# A minibinder against a Streptomyces sensor domain-containing protein

The target was a sensor domain-containing protein from Streptomyces.

Target sequence: MNVFRTAAVTAATAVLTVASLSAATAAPAPAPAPEFLAAKELPASQTPWTASKVKEGVADDFCTGKIAPKSSSTYRTFRTELDTGAHQTVTVAATGAEAKALVGKLRSSVEDCLGKLKKEYPGLKGTSRYQGKVSVEEGAYVYSIDTADPKSGSDDIRLYSVGRDGKTVTVIGWGRLGDLDGTPLKGFKKTTRTAVAKLR

Starting binder, 85 residues: DKKKKLKKKLAKELEKVYEKIKKLRKELFGIWYGGGPPPDDDFFFPFTAFPKDKKDYLEFFKLKRKLRKAVIELQKLLKEYKKLK

Co-folded model of the target and the binder:
């Protein structure tokens, strides 16, 4: 049990020290470290999710992986036994204003990503859509990026969300082979809500 | 009987397709990572990623298509198998 409290002990000559009394006003408890999504909190899938250990740095992702500072970020990756994967990066900014700015940069990177993908891989086709805001803390913004490669016949669908609680920012990526049809958008929004709520 | 025989056939087909999926995932990982072992036991590869080297783009994406087809087949077989329980 993690209980943070400040106890003041009044020393008396007769060693009538009352441990943990009491008299001291507690300093504010340290904020708990941000929690990450557990595997069971990812959108439902036919096979179980497996989660990695939490690692230092930023999750590797073409759209989101070069925005948050590595030195103040940690991440976790997830996969199923089939063709679905996910990742979560959590970044603790120095201030709420810096966290808000980071959310803006992450949102812009996702919004611009399809264009960057098409420049990097000529002939790639796709659609990028804003999928709405999730009402949790300072909000979380959800996007889909659907790509198709005509040369190979391969399709990818990616979901992203970016959210914040105070000075802590999270970005979540979810990806599967195939297209948007049958994609667990409602489940991903629920996952996003859970992730942002756990940042406390 | 007929139901038990079909269930055994579907179980064999499920196993075959699952082994194909595992093989395809290994091939995709090899191209993406450059053929070396993963850095640790819980290293995960996002299948919506792009290959490390652009020259491998077409091979990588053709394998992704094969993987997706195998996953769809597995899902169909799982639905049929579950109906027999």
């Amino acid at each position: 049990m993690n209980v943070f409290r400040t106890a003041a002990v009044t020393a008396a000559t007769a060693v009538l020290t009352v441990a943990s009394l009491s008299a001291a006003t507690a300093a504010p408890a340290p904020a708990p470290a941000p929690e990450f999504l557990a595997a069971k909190e990812l959108p439902a899938s036919q096979t179980p999710w497996t989660a990695s250990k939490v690692k230092e740095g930023v999750a590797d992702d073409f759209c989101t992986g070069k925005i948050a500072p590595k030195s103040s970020s940690t991440y976790r990756t997830f996969r199923t036994e089939l063709d679905t994967g996910a990742h979560q990066t959590v970044t603790v900014a120095a201030t709420g204003a810096e966290a808000k700015a980071l959310v803006g940069k992450l949102r812009s990177s996702v919004e611009d990503c399809l264009g960057k993908l098409k420049k990097e891989y000529p002939g790639l086709k796709g659609t990028s859509r804003y999928q709405g805001k999730v009402s949790v803390e300072e909000g979380a913004y959800v996007y889909s990026i659907d790509t198709a490669d005509p040369k190979s016949g391969s399709d990818d669908i990616r979901l992203y969300s970016v959210g914040r609680d105070g000075k802590t920012v999270t970005v979540i990526g979810w990806g599967r082979l195939g297209d948007l049809d049958g994609t667990p958008l409602k489940g991903f929004k629920k996952t996003t809500r859970t992730a942002v709520a756990k940042l406390r | 009987d007929k139901k038990k025989k079909l269930k055994k056939k579907l179980a064999k087909e499920l196993e075959k397709v699952y082994e194909k999926i595992k093989k395809l995932r290994k091939e995709l990982f090899g191209i993406w990572y450059g053929g070396g072992p993963p850095p640790d036991d819980d290293f995960f590869f996002p299948f919506t990623a792009f290959p490390k080297d652009k020259k491998d783009y077409l091979e990588f994406f053709k394998l992704k298509r094969k993987l997706r087809k195998a996953v769809i087949e597995l899902q169909k077989l799982l639905k049929e198998y579950k109906k027999l329980k």

The target's site centred on the strands and loop from Tyr75 to His87, a patch around Glu120 and Tyr121, and the stretches Asp149 to Arg158 and Gly175 to Gly178. The binder met it with two helices and the loop between them. All structures and binding changes were computed by a model, not measured.

## The loop and its flanking helices

The Arg25→Lys, Phe44→Arg, Phe61→Gln variant was predicted to bind about as tightly as the starting binder, which remained the working design. Phe44 had rested on target Thr77, Phe78 and Arg79, whereas arginine reached only Thr77. Gln61 lost target Asp149, but Lys25 kept hydrogen bonds to the backbone of target Glu81 and Leu82.

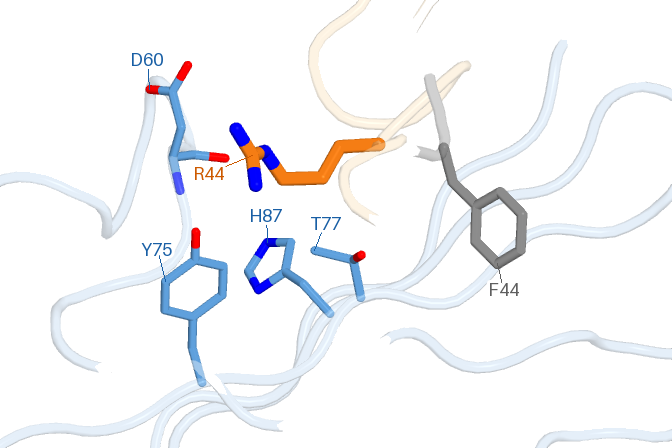
Phe44→Arg near target Asp60, Tyr75 and Thr77, with the old side chain gray, the new one orange and target residues blue. Only one of the repeated predictions is pictured each time, with dashes for its possible hydrogen bonds; the text counts only contacts that most of the models share.

Asp40→Trp, Phe50→Met and Arg68→Trp gave a much poorer predicted binder than the working design. Two salt bridges disappeared, from Asp40 to target Lys55 and from Arg68 to target Asp83, while Met50 exchanged target Leu117 for Phe62. Losing both charge pairs may have contributed, though no substitution was tested alone.

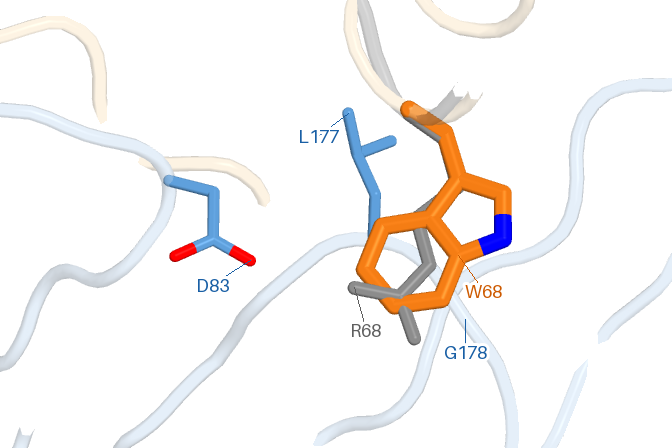
Arg68→Trp beside target Asp83, Leu177 and Gly178.

The complex bearing Asp40→Ser, Phe44→Val and Phe47→Val was modelled as about as tight as with the working design. Ser40 replaced the salt bridge to target Lys55 with a hydrogen bond, Val44 kept the phenylalanine's partners, and Val47 settled against target Asp83 and Leu177. Aromatic rings seemed dispensable at binder positions 44 and 47.

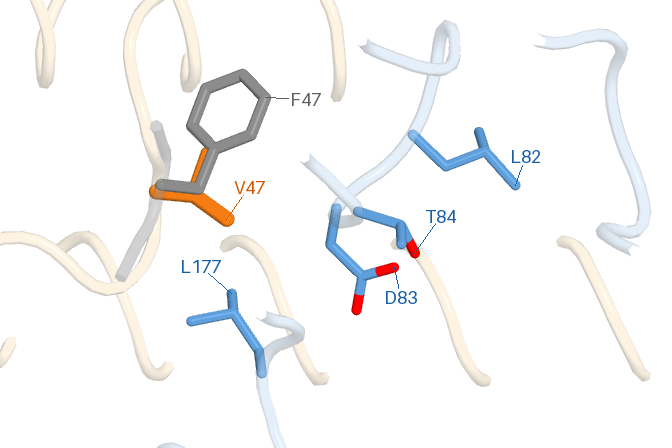
Phe47→Val near target Leu82, Asp83, Thr84 and Leu177.

## The second helix and the adjoining loop

The Leu58→Glu, Lys64→Glu, Arg68→Lys variant was predicted to bind far less tightly than the working design. It could not be placed reliably, so its new contacts were unknown. Leu58 had lain against target Lys151 and Ser152, while Lys64 and Arg68 had paired with target Asp156 and Asp83. A glutamate facing Asp156 would plausibly be repelled.

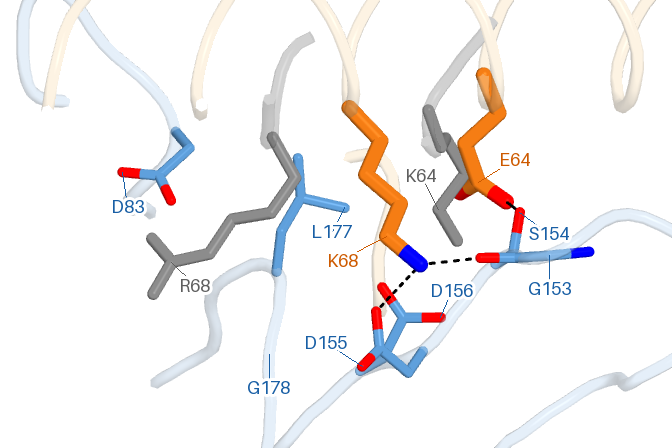
Arg68→Lys and Lys64→Glu with target Asp83, Asp156 and Leu177.

Leu58→Thr, Arg65→Tyr and Leu67→Asn made a much poorer binder than the working design in the model. Again no dependable pose emerged. Arg65 had covered target Gly153 and Ser154, and Leu67 had touched target Asp83 and Leu177. Replacing two leucines with polar residues may have removed nonpolar surface that seated the helix.

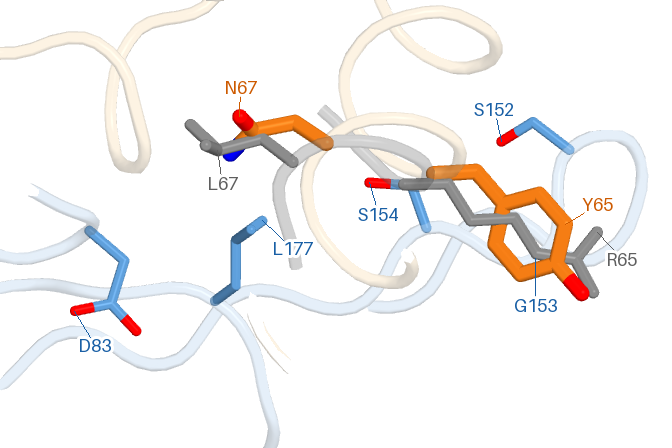
Arg65→Tyr and Leu67→Asn with target Asp83, Gly153, Ser154 and Leu177.

The complex bearing Gly34→Gln, Phe50→Pro and Arg65→Lys was computed to be looser than with the working design. The binder shifted, Pro50 gave up target Leu117 but gained a backbone hydrogen bond to Tyr121, and Lys65 lost target Ser154. Position 34 made no lasting contact in either form. Removing a glycine and adding a proline could also have restricted the loop's shape.

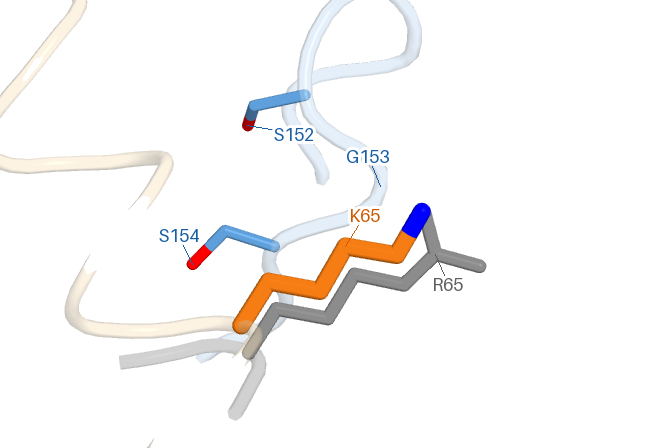
Arg65→Lys beside target Ser152, Gly153 and Ser154.

## Around target Thr77 to Asp83

The Phe44→Asn, Phe47→Leu, Gln75→Met variant was expected to bind about as tightly as the working design. Asn44 kept the old packing and added hydrogen bonds to target Thr77 and Arg79, and Leu47 met target Asp83. Met75 lost the hydrogen bond to target Gln46, and binder Arg25 let go of target Thr80 and Glu81, so gains and losses perhaps cancelled.

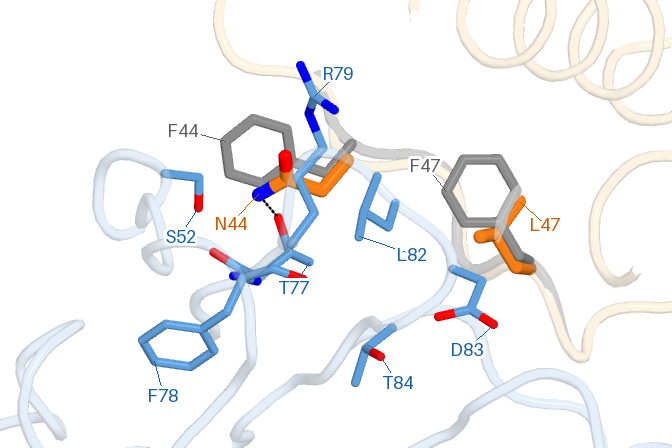
Phe44→Asn and Phe47→Leu near target Thr77, Phe78, Arg79 and Asp83.

Arg65→Lys and Val71→Ser gave a poorer predicted binder than the working design. Lys65 again lost target Ser154, suggesting that arginine's broad guanidinium group covered that surface better. Ser71 hydrogen-bonded to target Asp83 but gave up valine's nonpolar contact with Leu82.

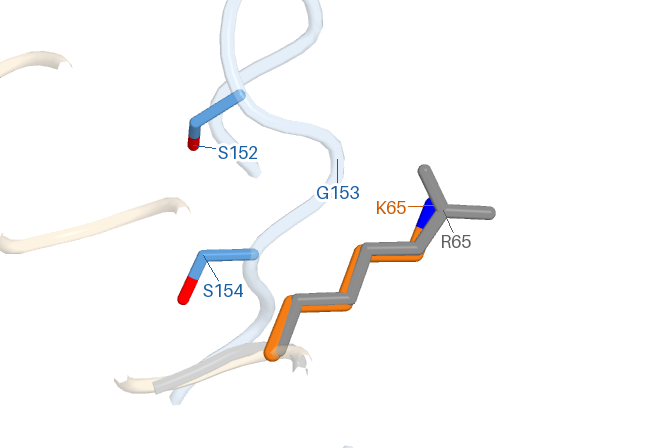
Arg65→Lys with target Ser152 to Ser154.

The complex bearing Phe44→Lys, Phe61→Gln and Val71→Ser was modelled as looser than with the working design. Lys44 left target Thr77 to Arg79 for Asp60 and Tyr75, Gln61 lost target Asp149, and Ser71 only grazed target Leu82 and Asp83. Giving up three hydrophobic side chains at once may have been too much.

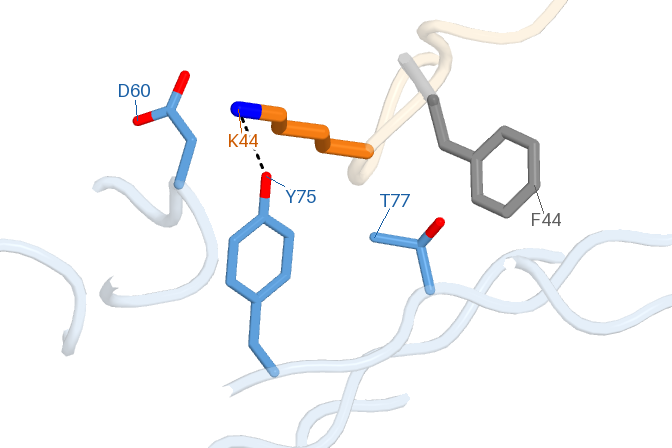
Phe44→Lys near target Asp60, Tyr75 and Thr77.

The Arg25→Asn, Phe44→Ile, Arg68→Gln variant was predicted to bind far less tightly than the working design. The short Asn25 lost the hydrogen bonds to the target backbone at Thr80 to Leu82, and neutral Gln68 lost the salt bridge to target Asp83. The binder moved, leaving Ile44 on target Arg79 and Glu81, possibly because both helices had lost an anchor.

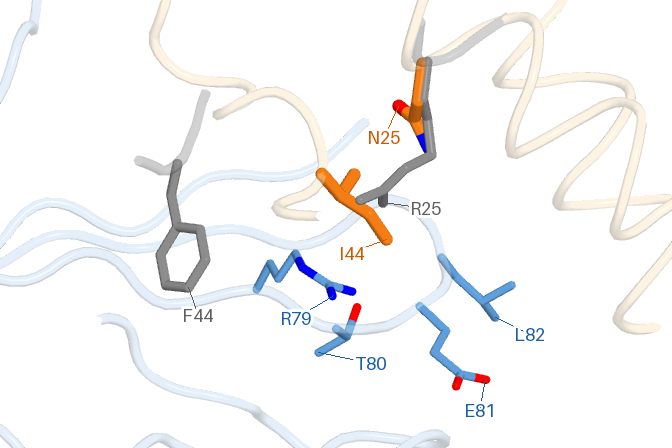
Phe44→Ile and Arg25→Asn beside target Arg79 to Leu82.

## The loop against the target's strands

Thr48→Tyr and Leu67→Val left predicted binding on par with the working design. Tyr48 kept the backbone hydrogen bond to target Arg158 and spread onto Gly85 and Arg176, while the smaller Val67 lost target Asp83. Contacts lost by the first helix may also have offset the ring's extra reach.

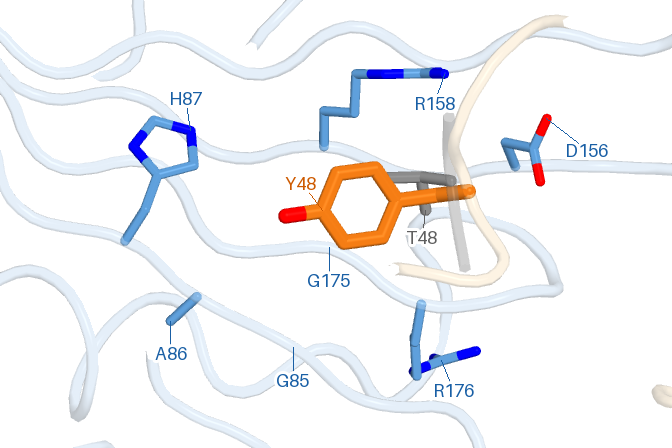
Thr48→Tyr among target Gly85, Asp156, Arg158, Gly175 and Arg176.

The complex bearing Phe43→Asp, Pro46→Gln and Leu74→Phe was computed to be tighter, and this variant became the working design. Phe43 had only brushed target Lys55, whereas aspartate formed a salt bridge with it and hydrogen bonds to target Tyr75 and Thr77. Pro46 had lacked a stable partner, but glutamine lay along target Gly85 to His87, its amide bonding to the backbone of Gly85 and Ala86. Phe74 stayed on target Leu82. The new polar contacts were the likeliest explanation, although the three substitutions were not separated.

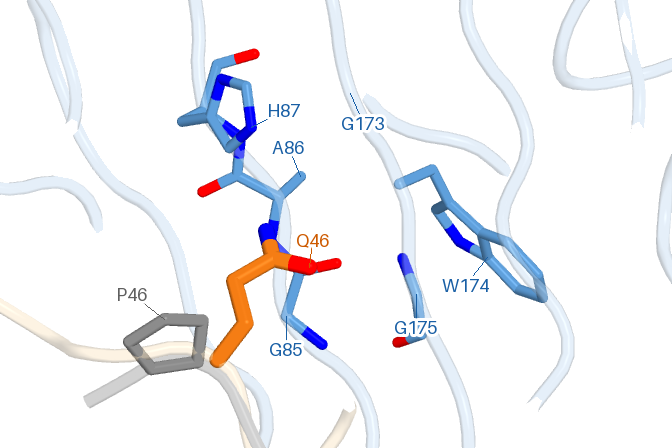
Pro46→Gln beside target Gly85, Ala86 and His87.

The Phe47→Tyr, Arg68→Tyr variant was predicted to bind about as tightly as the new working design and was not kept. Tyr47 lost target Leu177, while Tyr68 still covered Leu177 and Gly178 but lost the salt bridge to Asp83. Binder Asp40 also lost its bridge to target Lys55. Neither charge pair seemed essential in this background.

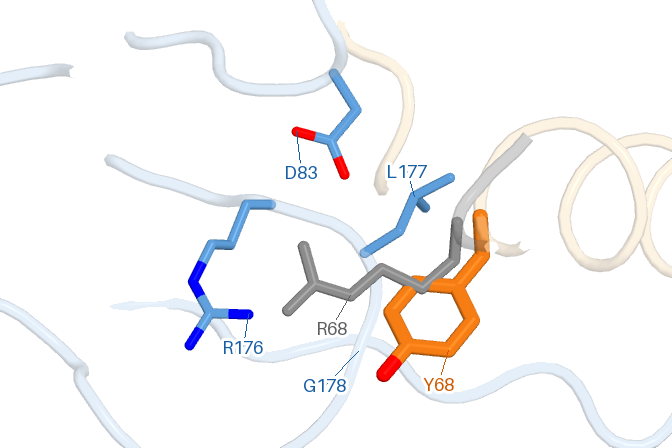
Arg68→Tyr near target Asp83, Arg176, Leu177 and Gly178.

## The target's Glu120 patch and neighbouring strands

Phe50→Leu and Val71→Ser gave a better predicted binder, and both were carried into the working design. Leu50 traded target Leu117, Tyr121 and Leu124 for Phe62 and Glu120, while Ser71 kept only target Asp83. Binder Tyr57 gained a hydrogen bond to target Glu120, and binder Phe61 met target Tyr121. The smaller leucine may have let these rings settle. Ser71 had appeared in two variants with weaker predicted binding, so its own contribution was unclear.

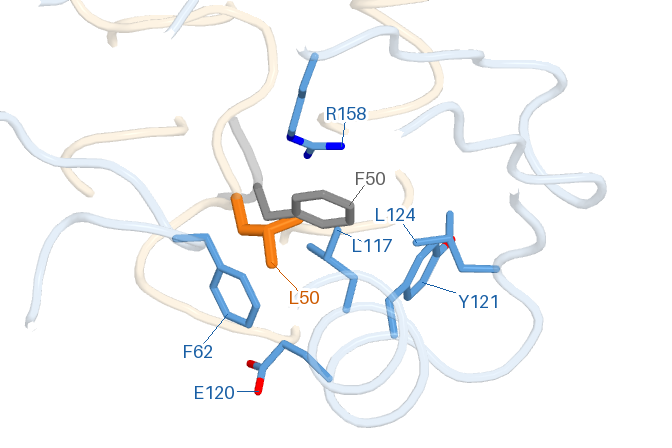
Phe50→Leu among target Phe62, Leu117, Glu120 and Tyr121.

The complex with the binder bearing Gln46→Met, Phe47→Ile and Thr48→Tyr was modelled as looser than with the working design. Methionine, lacking an amide, lost the hydrogen bond to target Ala86 and the packing around it. Ile47 left target Asp83 for Gly175 and Arg176, and Tyr48 bonded to the target backbone at Trp174 and Gly175 instead of to Arg158. These new contacts apparently did not compensate.

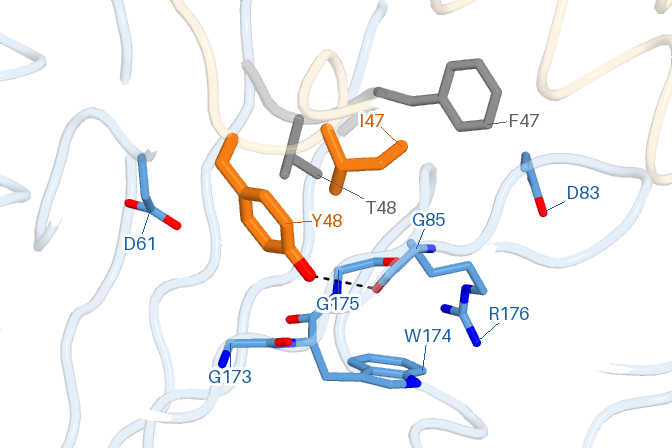
Thr48→Tyr and Phe47→Ile near target Asp61, Trp174, Gly175 and Arg176.

The Arg25→Lys, Phe61→Gln variant was predicted to bind less tightly than the working design. Lys25 still bonded to the target backbone, but Gln61 lost target Tyr121 and only skimmed Asp149, and binder Tyr57 released target Glu120. Both substitutions had been tolerated in the first variant, so the ring may have mattered more once it reached Tyr121.

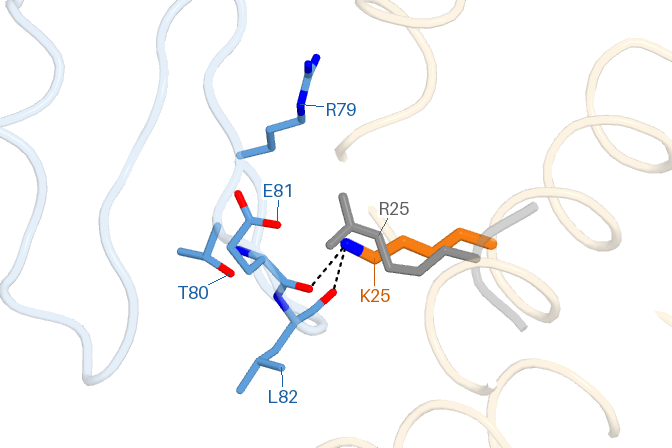
Arg25→Lys beside target Arg79, Thr80, Glu81 and Leu82.

Gln46→Glu and Phe61→Leu in the binder gave poorer predicted binding than the working design. Glu46 lost target Gly85 to His87 and sat near the like-charged Asp61. Unlike glutamine, a charged glutamate side chain cannot donate a hydrogen bond, which may explain its departure. Leu61 kept target Asp149 but lost Tyr121, so either substitution could have been responsible.

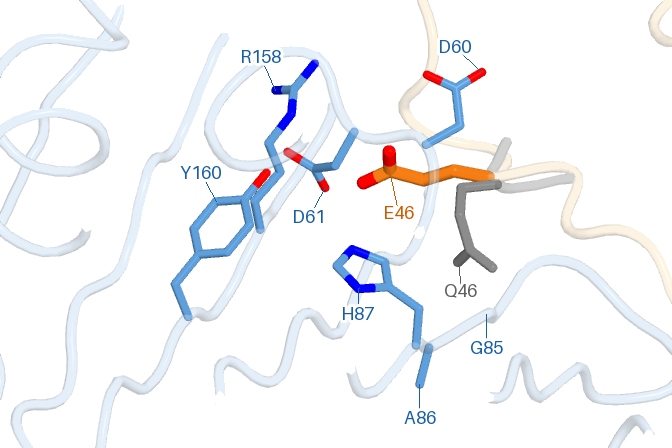
Gln46→Glu near target Asp61, Gly85, Ala86 and His87.

## The whole interface

The best design carried Phe43→Asp, Pro46→Gln, Phe50→Leu, Val71→Ser and Leu74→Phe. It was predicted to bind far better than the starting binder, with a confidently modelled interface.

Final sequence: DKKKKLKKKLAKELEKVYEKIKKLRKELFGIWYGGGPPPDDDDFFQFTALPKDKKDYLEFFKLKRKLRKASIEFQKLLKEYKKLK

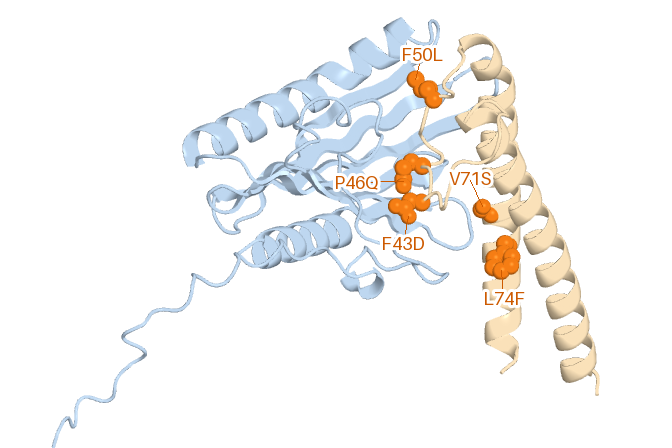
The final complex, with the target pale blue, the binder pale orange and side chains that differ from the start as orange spheres.

In the binder's loop, the predictions favored glutamine at 46 to bond with the backbone of target Ala86, and leucine at 50 against target Phe62 and Glu120. Asp43 arrived with a gain, but its contacts did not persist in the final model. Positions 44 and 47 accepted several side chains, and threonine or tyrosine at 48 served while the backbone bond to target Arg158 survived.

On the helices, they favored a long hydrogen-bond donor at 25 for target Glu81, aromatic rings at 57 and 61 by target Tyr121, lysine at 64 opposite target Asp156, and arginine at 65 over target Gly153 and Ser154. Nonpolar residues suited 58, 67 and 74, and arginine or tyrosine suited 68. The models argued against acidic residues at 46 or 64, proline at 50, and shortening Arg25 and Arg68 together. Because every variant combined substitutions, each of these preferences remained an inference.